The target was a gamma carbonic anhydrase family protein from Pseudomonadota.

Target sequence: SHHSPYNKAGYPTLIGEGVTVGHGCIIHACSIGDYSLIGMGACILDGARVERHGFVSAGAVVGPGKVVGEGELWVGNPARPARTLSDKEIESLHYSADHYVRLKD

Starting nanobody, numbered sequentially along the chain: QVQLQESGGGLVQPGGSLRLSCAASGFTFRIYDERWYRQAPGEEREFVAFIDNDDGATNYADSVKGRFTISRDNGKNTLYLQMNSLKPEDTAVYFCVARRRGRPNSWGQGTQVTVSS

Predicted complex (target, then binder):
Amino acid sequence: SHHSPYNKAGYPTLIGEGVTVGHGCIIHACSIGDYSLIGMGACILDGARVERHGFVSAGAVVGPGKVVGEGELWVGNPARPARTLSDKEIESLHYSADHYVRLKD
Amino acid sequence: QVQLQESGGGLVQPGGSLRLSCAASGFTFRIYDERWYRQAPGEEREFVAFIDNDDGATNYADSVKGRFTISRDNGKNTLYLQMNSLKPEDTAVYFCVARRRGRPNSWGQGTQVTVSS
């Protein structure tokens, strides 16, 4: 859970079950709760915590030590909570990882 | 351990105003950010307002923007929510939440706001 010169590429990060991480994210020394979504290009900095069902929008930058609360949508740089996810959105996140159907691969 | 005490709720007519307070006690100076949430009967809790402990930046749910103002008094460890132009749909129990580094704290018991139609 710490970095040395030889451990720079490591991920001392705890990532929960069912988490969706978009392309190009930087996730460093933080914790991400179950069934959260980290949007494309988002940045989750040292000591931050994304609680279960947290939604970090594309390109958002969650500053060091910040807490994305359960079911909160965070946007911007620096990221701030903008709203609570609806019941349907939370249900969709909860089942998206399990119900995502590859239609043509 | 943070202890939170909300106050200032009550019965008000549509168009009226209320000011909610949330006094924090027993906490360390490591409280990061503070939020107000609300819960109407039969509904889930929803985000209302946020204030950043570091730079004081605020953000609001769309449903309350322009009508509600979050603020805090650092000298009194007290968070406020000024609610203007109240509507029946604002009827709910209002909760303050303060988070410490690491794990979220418990919620207070809340304060009832009722906007009679």

Every structure and binding outcome here came from computational prediction, and nothing was measured.

## Variant 1: Y32V and D55E

Together, Y32V and D55E were expected to weaken the complex greatly relative to the starting design. The binder's Tyr32, in CDR1, had only grazed target Gly65, whereas Asp55, in CDR2, had formed a salt bridge with target Arg80. Glutamate kept the charge but carried it one methylene farther out, which may have spoiled that pairing. The variant could not be placed reliably on the target, however, so neither substitution could be singled out.

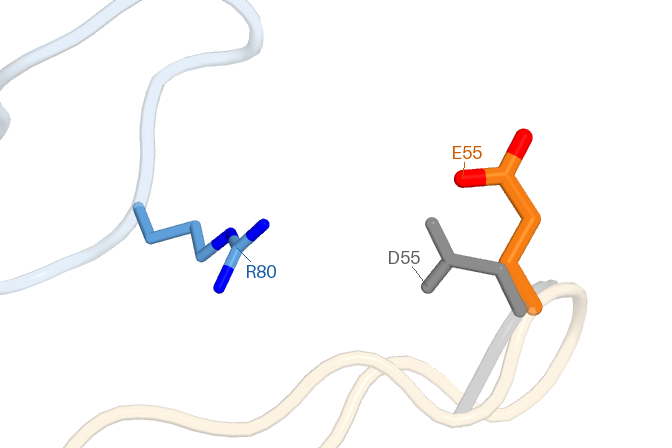
D55E beside target Arg80, with the old side chain in gray, the new one in orange and the target in blue. Each close-up shows one of several predicted models, with close polar atoms joined by dashes; only those that persist from model to model count as bonds in the text.

## Variant 2: D33S and D54G

With D33S and D54G introduced, binding was predicted to weaken. The binder's Asp33 in CDR1 and Asp54 in CDR2 had both paired with Lys66, on a target loop. Ser33 made no lasting contact, and Gly54 merely brushed the lysine. Binder Asn59 and Arg100 picked up contacts with target Arg80 and Arg49, respectively, but these apparently could not make up for stripping negative charge from around Lys66.

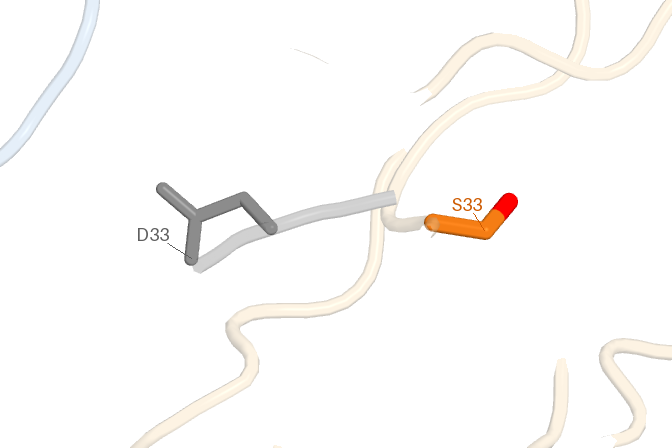
D33S, with the previous binder laid onto the new pose and no target residue near enough to draw.

## Variant 3: F50Y and R99Q

The F50Y and R99Q substitutions boosted predicted affinity, and this variant became the incumbent. In CDR2, Phe50 had lain against Arg80 and Pro81 on a target strand; tyrosine kept that seat and also reached target Trp74. In CDR3, Gln99 stayed against target Val67 but gave up the arginine's contact with Gly69 and its salt bridge to Glu51. That bridge was evidently dispensable here. The broader aromatic contact may have helped, although the gain belonged to the pair.

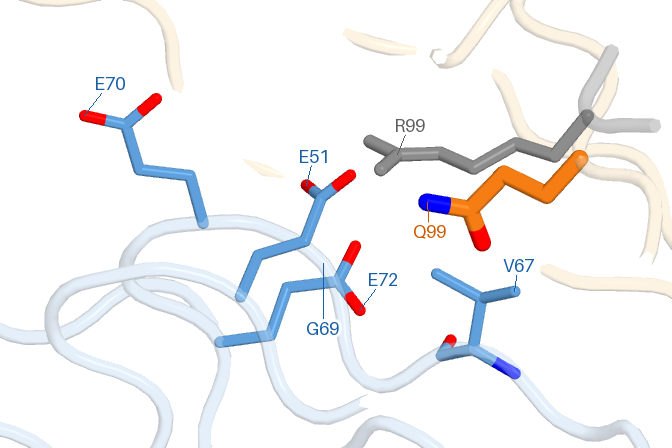
R99Q with target Glu51, Val67, Gly69, Glu70 and Glu72.

## Variant 4: D52Y and R101D

The variant carrying D52Y and R101D was classed as strongly affinity-lowering in the predictions. Asp52, in CDR2, had bridged target Lys66 and Arg80, while Arg101, in CDR3, had rested against target Gly65. No trustworthy pose emerged afterward. A bulky neutral ring seemed a poor replacement for a small carboxylate between positive side chains, but the charge reversal in CDR3 could also have contributed.

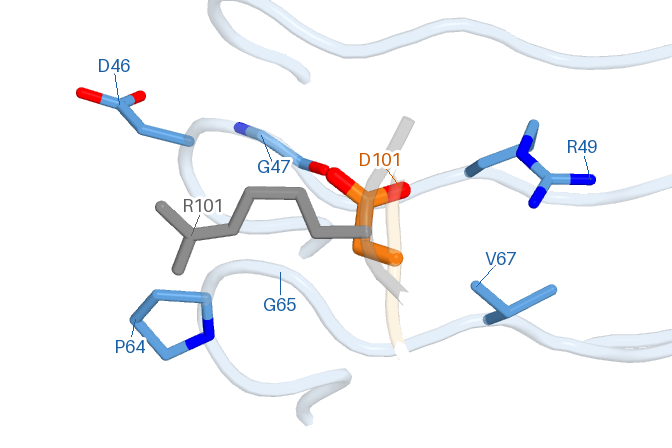
R101D with target Asp46, Arg49, Pro64, Gly65 and Val67.

## Variant 5: D33E and R100M

D33E with R100M was expected to weaken the complex. Glu33 preserved the salt bridge to target Lys66 and added side-chain contact with it. In CDR3, Arg100 had only skimmed target Arg49 and Val67, and methionine skimmed Val67 alone. The contacts did not explain the decline, but keeping the charge pair was clearly no guarantee of keeping the predicted affinity.

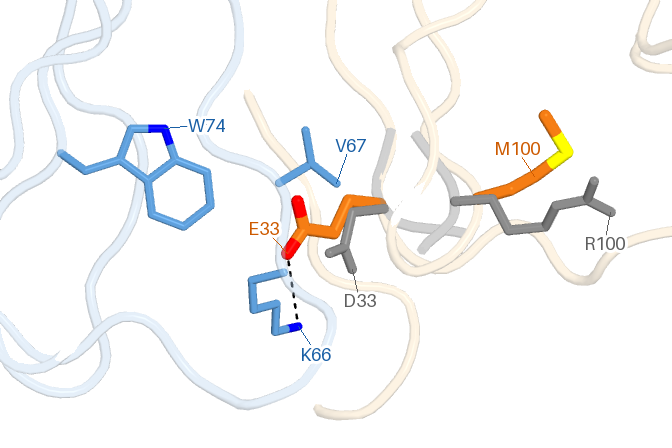
D33E and R100M with target Lys66, Val67 and Trp74.

## Variant 6: D52G and N59R

When D52G and N59R were introduced into CDR2, modelled binding weakened sharply. Glycine forfeited Asp52's bridges to target Lys66 and Arg80. Arg59 lost the asparagine's hydrogen bond to the backbone of target Pro81 and lay against Arg80, a residue of like charge. Binder Tyr50 gained a hydrogen bond to Lys66 and Asp54 a bridge to Arg80, while framework Tyr37 lost its packing against target Glu72. Both substitutions made the binder more positive opposite a basic patch, a plausible reason for the drop.

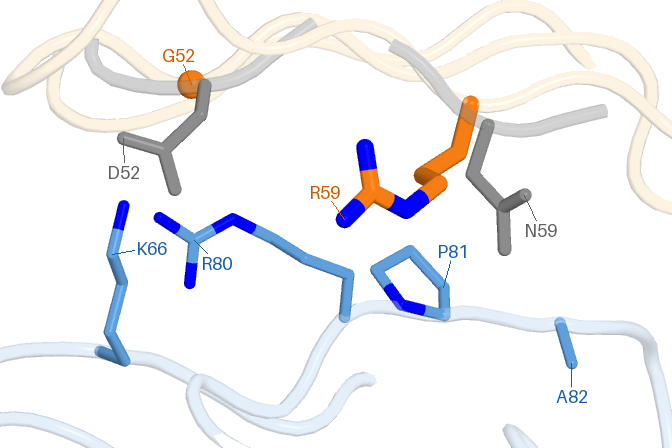
N59R and D52G with target Lys66, Arg80, Pro81 and Ala82.

## Variant 7: Y50L and D52Y

The Y50L and D52Y substitutions severely compromised predicted affinity. They removed both the ring that had covered target Trp74, Arg80 and Pro81 and the carboxylate shared by Lys66 and Arg80. The model found no convincing arrangement of the complex. Every loss of the binder's Asp52 so far had accompanied a large decline, though always alongside another change.

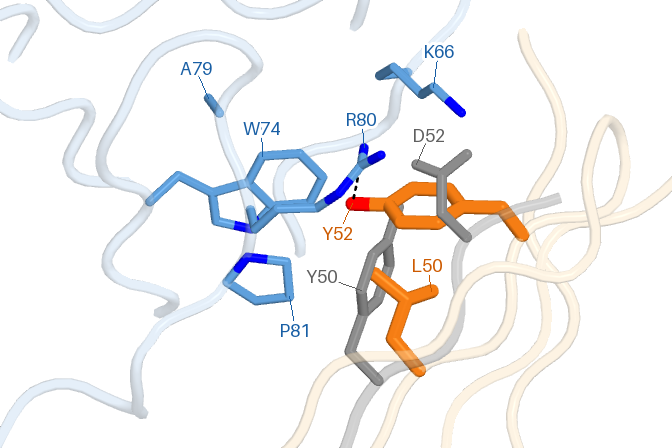
D52Y and Y50L with target Lys66, Trp74, Arg80 and Pro81.

## Variant 8: R103G and N105H

The CDR3 variant R103G with N105H was classed as affinity-enhancing in the predictions and became the incumbent. Residue 103 hydrogen-bonded to target Arg49 through its main chain, so glycine kept the bond. His105 traded the asparagine's hydrogen bond to target Glu51 for contact with Val67, and binder Gly102 gained a backbone-to-backbone hydrogen bond with target Gly65. CDR3 may have settled more snugly against this loop, but the two contributions could not be separated.

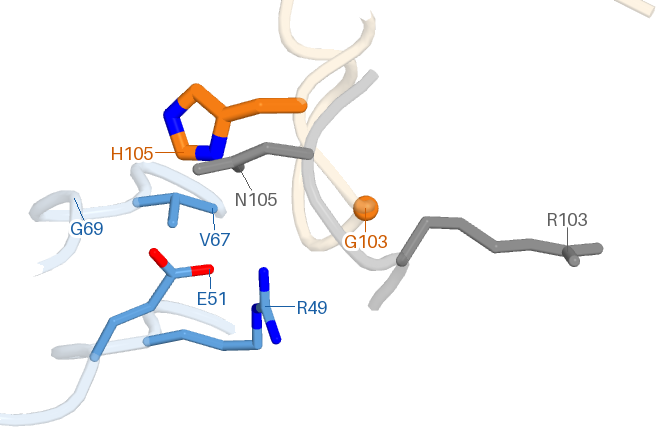
N105H and R103G with target Arg49, Glu51, Val67 and Gly69.

## Variant 9: D54Y and G102Q

D54Y and G102Q were expected to loosen the complex. Tyr54 lost the aspartate's salt bridge to target Lys66 and found no stable partner. Gln102 lost the glycine's main-chain hydrogen bonds to target Arg49 and Gly65, perhaps because the loop needed a conformation that glycine adopts more easily. Binder Arg101 no longer sat near the like-charged Lys66, but any relief seemed too small to compensate.

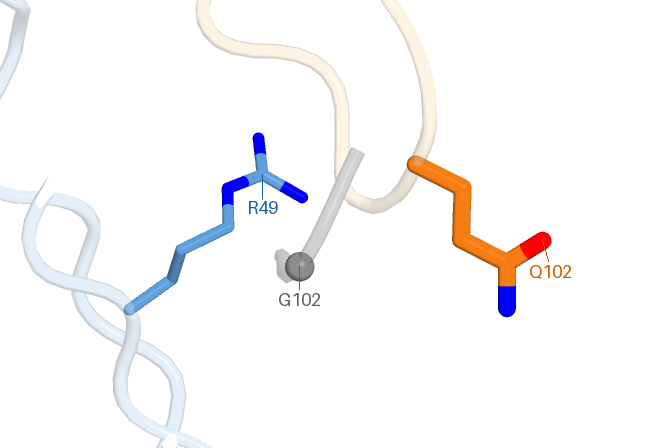
G102Q beside target Arg49, with the previous binder laid onto the new pose.

## Variant 10: D33N and D52S

With D33N and D52S in the binder, predicted binding fell steeply. Asp33 had paired with target Lys66, and Asp52 with both Lys66 and Arg80; the variant had no dependable pose. Asparagine and serine are small and can still form hydrogen bonds, so the result suggested that this patch needed negative charge rather than polarity alone.

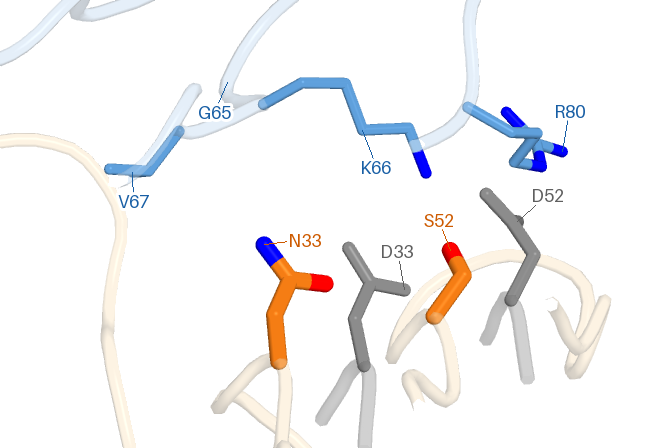
D52S and D33N with target Gly65, Lys66, Val67 and Arg80.

## Variant 11: Y50L and P104Q

The Y50L and P104Q substitutions cut predicted affinity drastically. The incumbent's Tyr50 had lain across target Arg80 and Pro81, but leucine reached only the proline. In CDR3, Gln104 lost Pro104's glancing contact with target Arg49. The binder shifted, breaking the bridges from Asp54 to Lys66 and from Asp55 to Arg80, and framework Phe47 left target Arg83. A flat ring can stack against arginine as leucine cannot, and may have held CDR2 in register, though removing the proline could also have mattered.

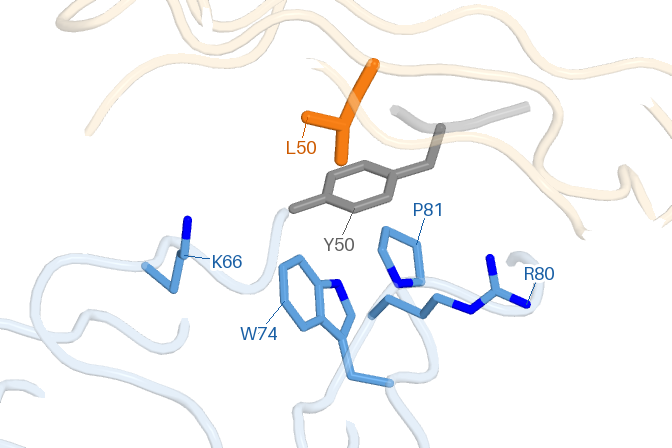
Y50L with target Lys66, Trp74, Arg80 and Pro81.

## Variant 12: R35Y and N59D

R35Y with N59D was classed as strongly affinity-lowering by the model. Arg35, in CDR1, had formed a salt bridge with target Glu72 and a hydrogen bond to the Val67 backbone. Tyrosine replaced these with only faint contacts to Val67, Glu72, Trp74 and Pro81. Asp59 gave up the hydrogen bond to Pro81 and bridged to target Arg80, but binder Asp55 lost its own bridge there. The added acid thus seemed only to change Arg80's partner, while Glu72 lost its countercharge.

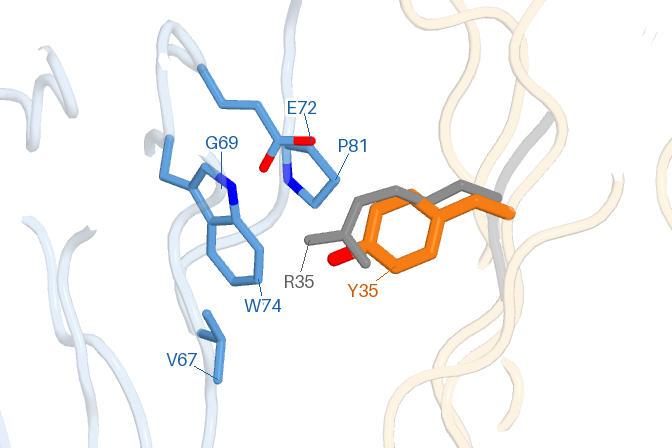
R35Y with target Val67, Glu72, Trp74 and Pro81.

## Variant 13: D55K and G103A

D55K and G103A were expected to weaken the complex substantially. Lys55 had no persistent contact where aspartate had paired with target Arg80, and Ala103 lost the main-chain bond to target Arg49. Binder Asp52 and Asp54 also let go of Lys66, despite new target contacts from Tyr50, Asn53 and Asn59. The charge reversal was the likelier culprit, since position 103 had earlier made its bond while carrying a much larger arginine.

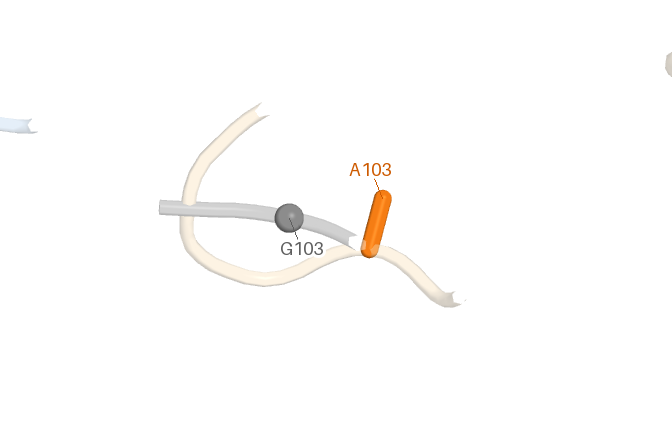
G103A, with no target residue close enough to be shown.

## Variant 14: Y50L and R100T

Introducing Y50L and R100T was predicted to weaken binding greatly, and the resulting pose was too uncertain to read. The binder's Arg100 had made only marginal contact with target Val67, whereas Tyr50 had covered Arg80 and Pro81. Leucine at position 50 had now fared badly with three different partner substitutions, which suggested that hydrophobicity alone could not replace the ring.

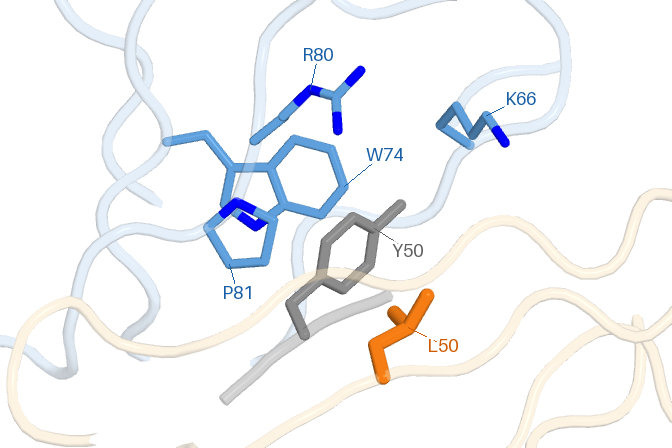
Y50L among target Lys66, Trp74, Arg80 and Pro81.

## Variant 15: Y50D and D55R

The Y50D and D55R substitutions badly compromised modelled affinity. Asp50 left target Arg80 and scarcely reached Pro81, while Arg55 lost the aspartate's bridge to Arg80. The binder shifted, bringing framework Tyr37, Glu44 and Arg45 against target Arg83, Ser86 and Thr84, respectively. Meanwhile Asp33 lost Lys66, and Phe47 lost Arg83 and its backbone bond to Thr84. The new framework contacts looked more like signs of displacement than useful additions.

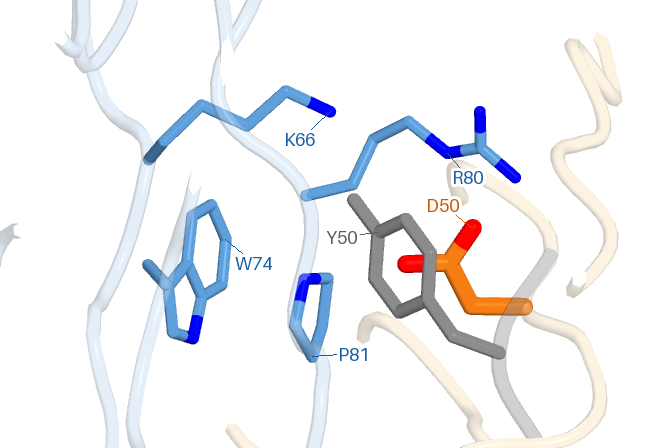
Y50D with target Lys66, Trp74, Arg80 and Pro81.

## Variant 16: Y50F and G103R

The double reversion Y50F and G103R was classed as affinity-preserving in the predictions, and the incumbent stayed. Phe50 lay against target Arg80 and Pro81 as tyrosine had, suggesting that the ring mattered more than the hydroxyl. Arg103 lost the main-chain bond to target Arg49 and only brushed Arg49 and Val67, while binder Gln99 gained a hydrogen bond to the target's Gly65 backbone. Unless opposing effects cancelled, neither Tyr50 nor Gly103 alone accounted for the earlier gains.

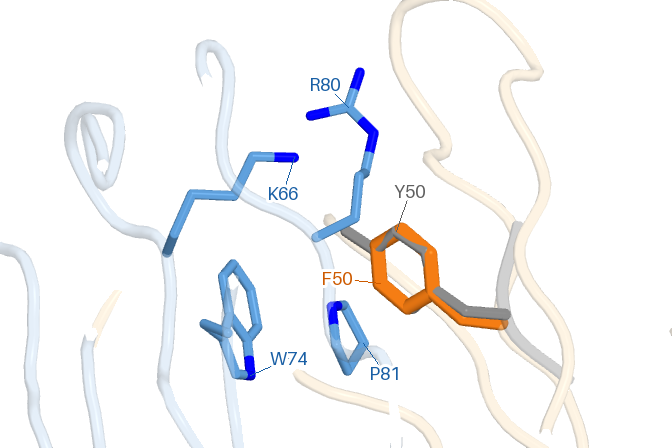
Y50F with target Lys66, Trp74, Arg80 and Pro81.

## Variant 17: A57G and T58W

A57G and T58W, in CDR2, were expected to strengthen the complex, and this variant became the incumbent. Gly57 grazed target Arg80 just as alanine had, and Trp58 made light contact with it where threonine had made none that lasted. Nearby, binder Tyr50 regained contact with target Trp74, and Asn59 settled against Arg80. The benefit may therefore have been indirect, through better seating of CDR2, since the substituted residues themselves contributed little contact.

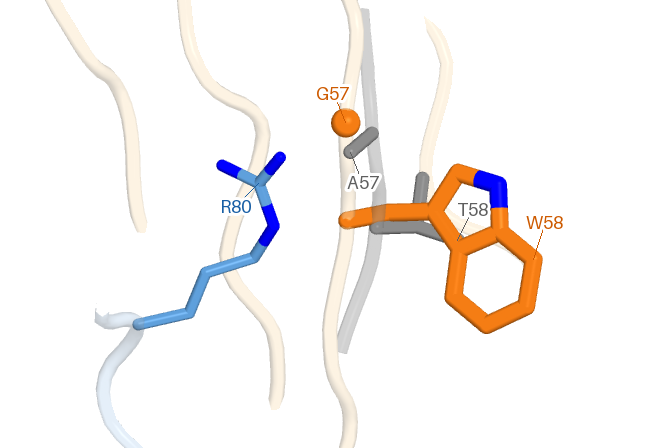
A57G and T58W beside target Arg80.

## Variant 18: Y50E and G57E

With Y50E and G57E introduced, computed binding weakened dramatically. Glu50 kept contact with target Pro81 but lost Trp74 and Arg80. Glu57 formed a salt bridge with target Lys66, yet binder Asp33 lost its own. The pose shifted much as in the Y50D variant, with Phe47 leaving target Arg83 and Thr84 as other framework residues moved in. Even beside a basic patch, extra acids apparently could not stand in for the ring.

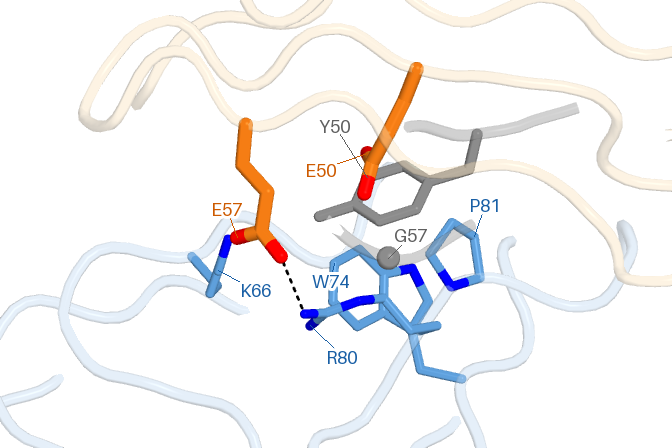
Y50E and G57E with target Lys66, Trp74, Arg80 and Pro81.

## The final design and what the target favored

The best design was variant 17, which carried F50Y, A57G, T58W, R99Q, R103G and N105H. It was predicted to bind far better than the starting nanobody, with a confidently modelled interface.

Final sequence: QVQLQESGGGLVQPGGSLRLSCAASGFTFRIYDERWYRQAPGEEREFVAYIDNDDGGWNYADSVKGRFTISRDNGKNTLYLQMNSLKPEDTAVYFCVAQRRGGPHSWGQGTQVTVSS

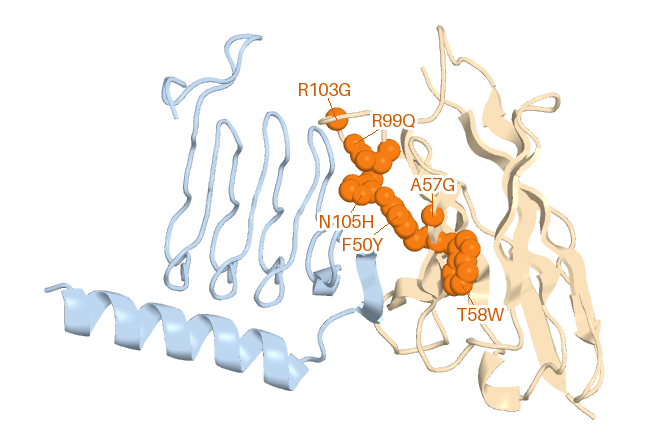
The whole final complex, with the target in pale blue, the binder in pale orange and side chains that differ from the start as orange spheres.

The predictions favored a binder that met target Lys66 and Arg80 with short acidic side chains: Asp33 and Asp54 for the lysine, Asp55 for the arginine, and Asp52 for both. They also favored tyrosine or phenylalanine at binder position 50, lying across Arg80 and Pro81. Binder Arg35 and Tyr37 supplied a positive charge and a hydrogen bond for target Glu72, and Asn59 bonded to the Pro81 backbone. Framework Phe47 covered target Pro81 through Arg83, although neither it nor Tyr37 was varied.

In CDR3, the favored arrangement placed Gln99 and His105 against target Val67, with the main chain of residues 101 to 103 hydrogen-bonded to target Pro64, Gly65 and Arg49. Gly102 appeared worth keeping, position 103 seemed more tolerant, and pairing with target Glu51 was unnecessary. The Gly57 and Trp58 pair was favored at the edge of CDR2.

Because substitutions always came in pairs, these preferences remained inferences. The predictions argued against neutralizing, reversing or lengthening the binder's interface aspartates, putting leucine or an acid at position 50, and replacing Arg35 or Asn59. They also argued against adding a salt bridge that merely took its partner from an existing one.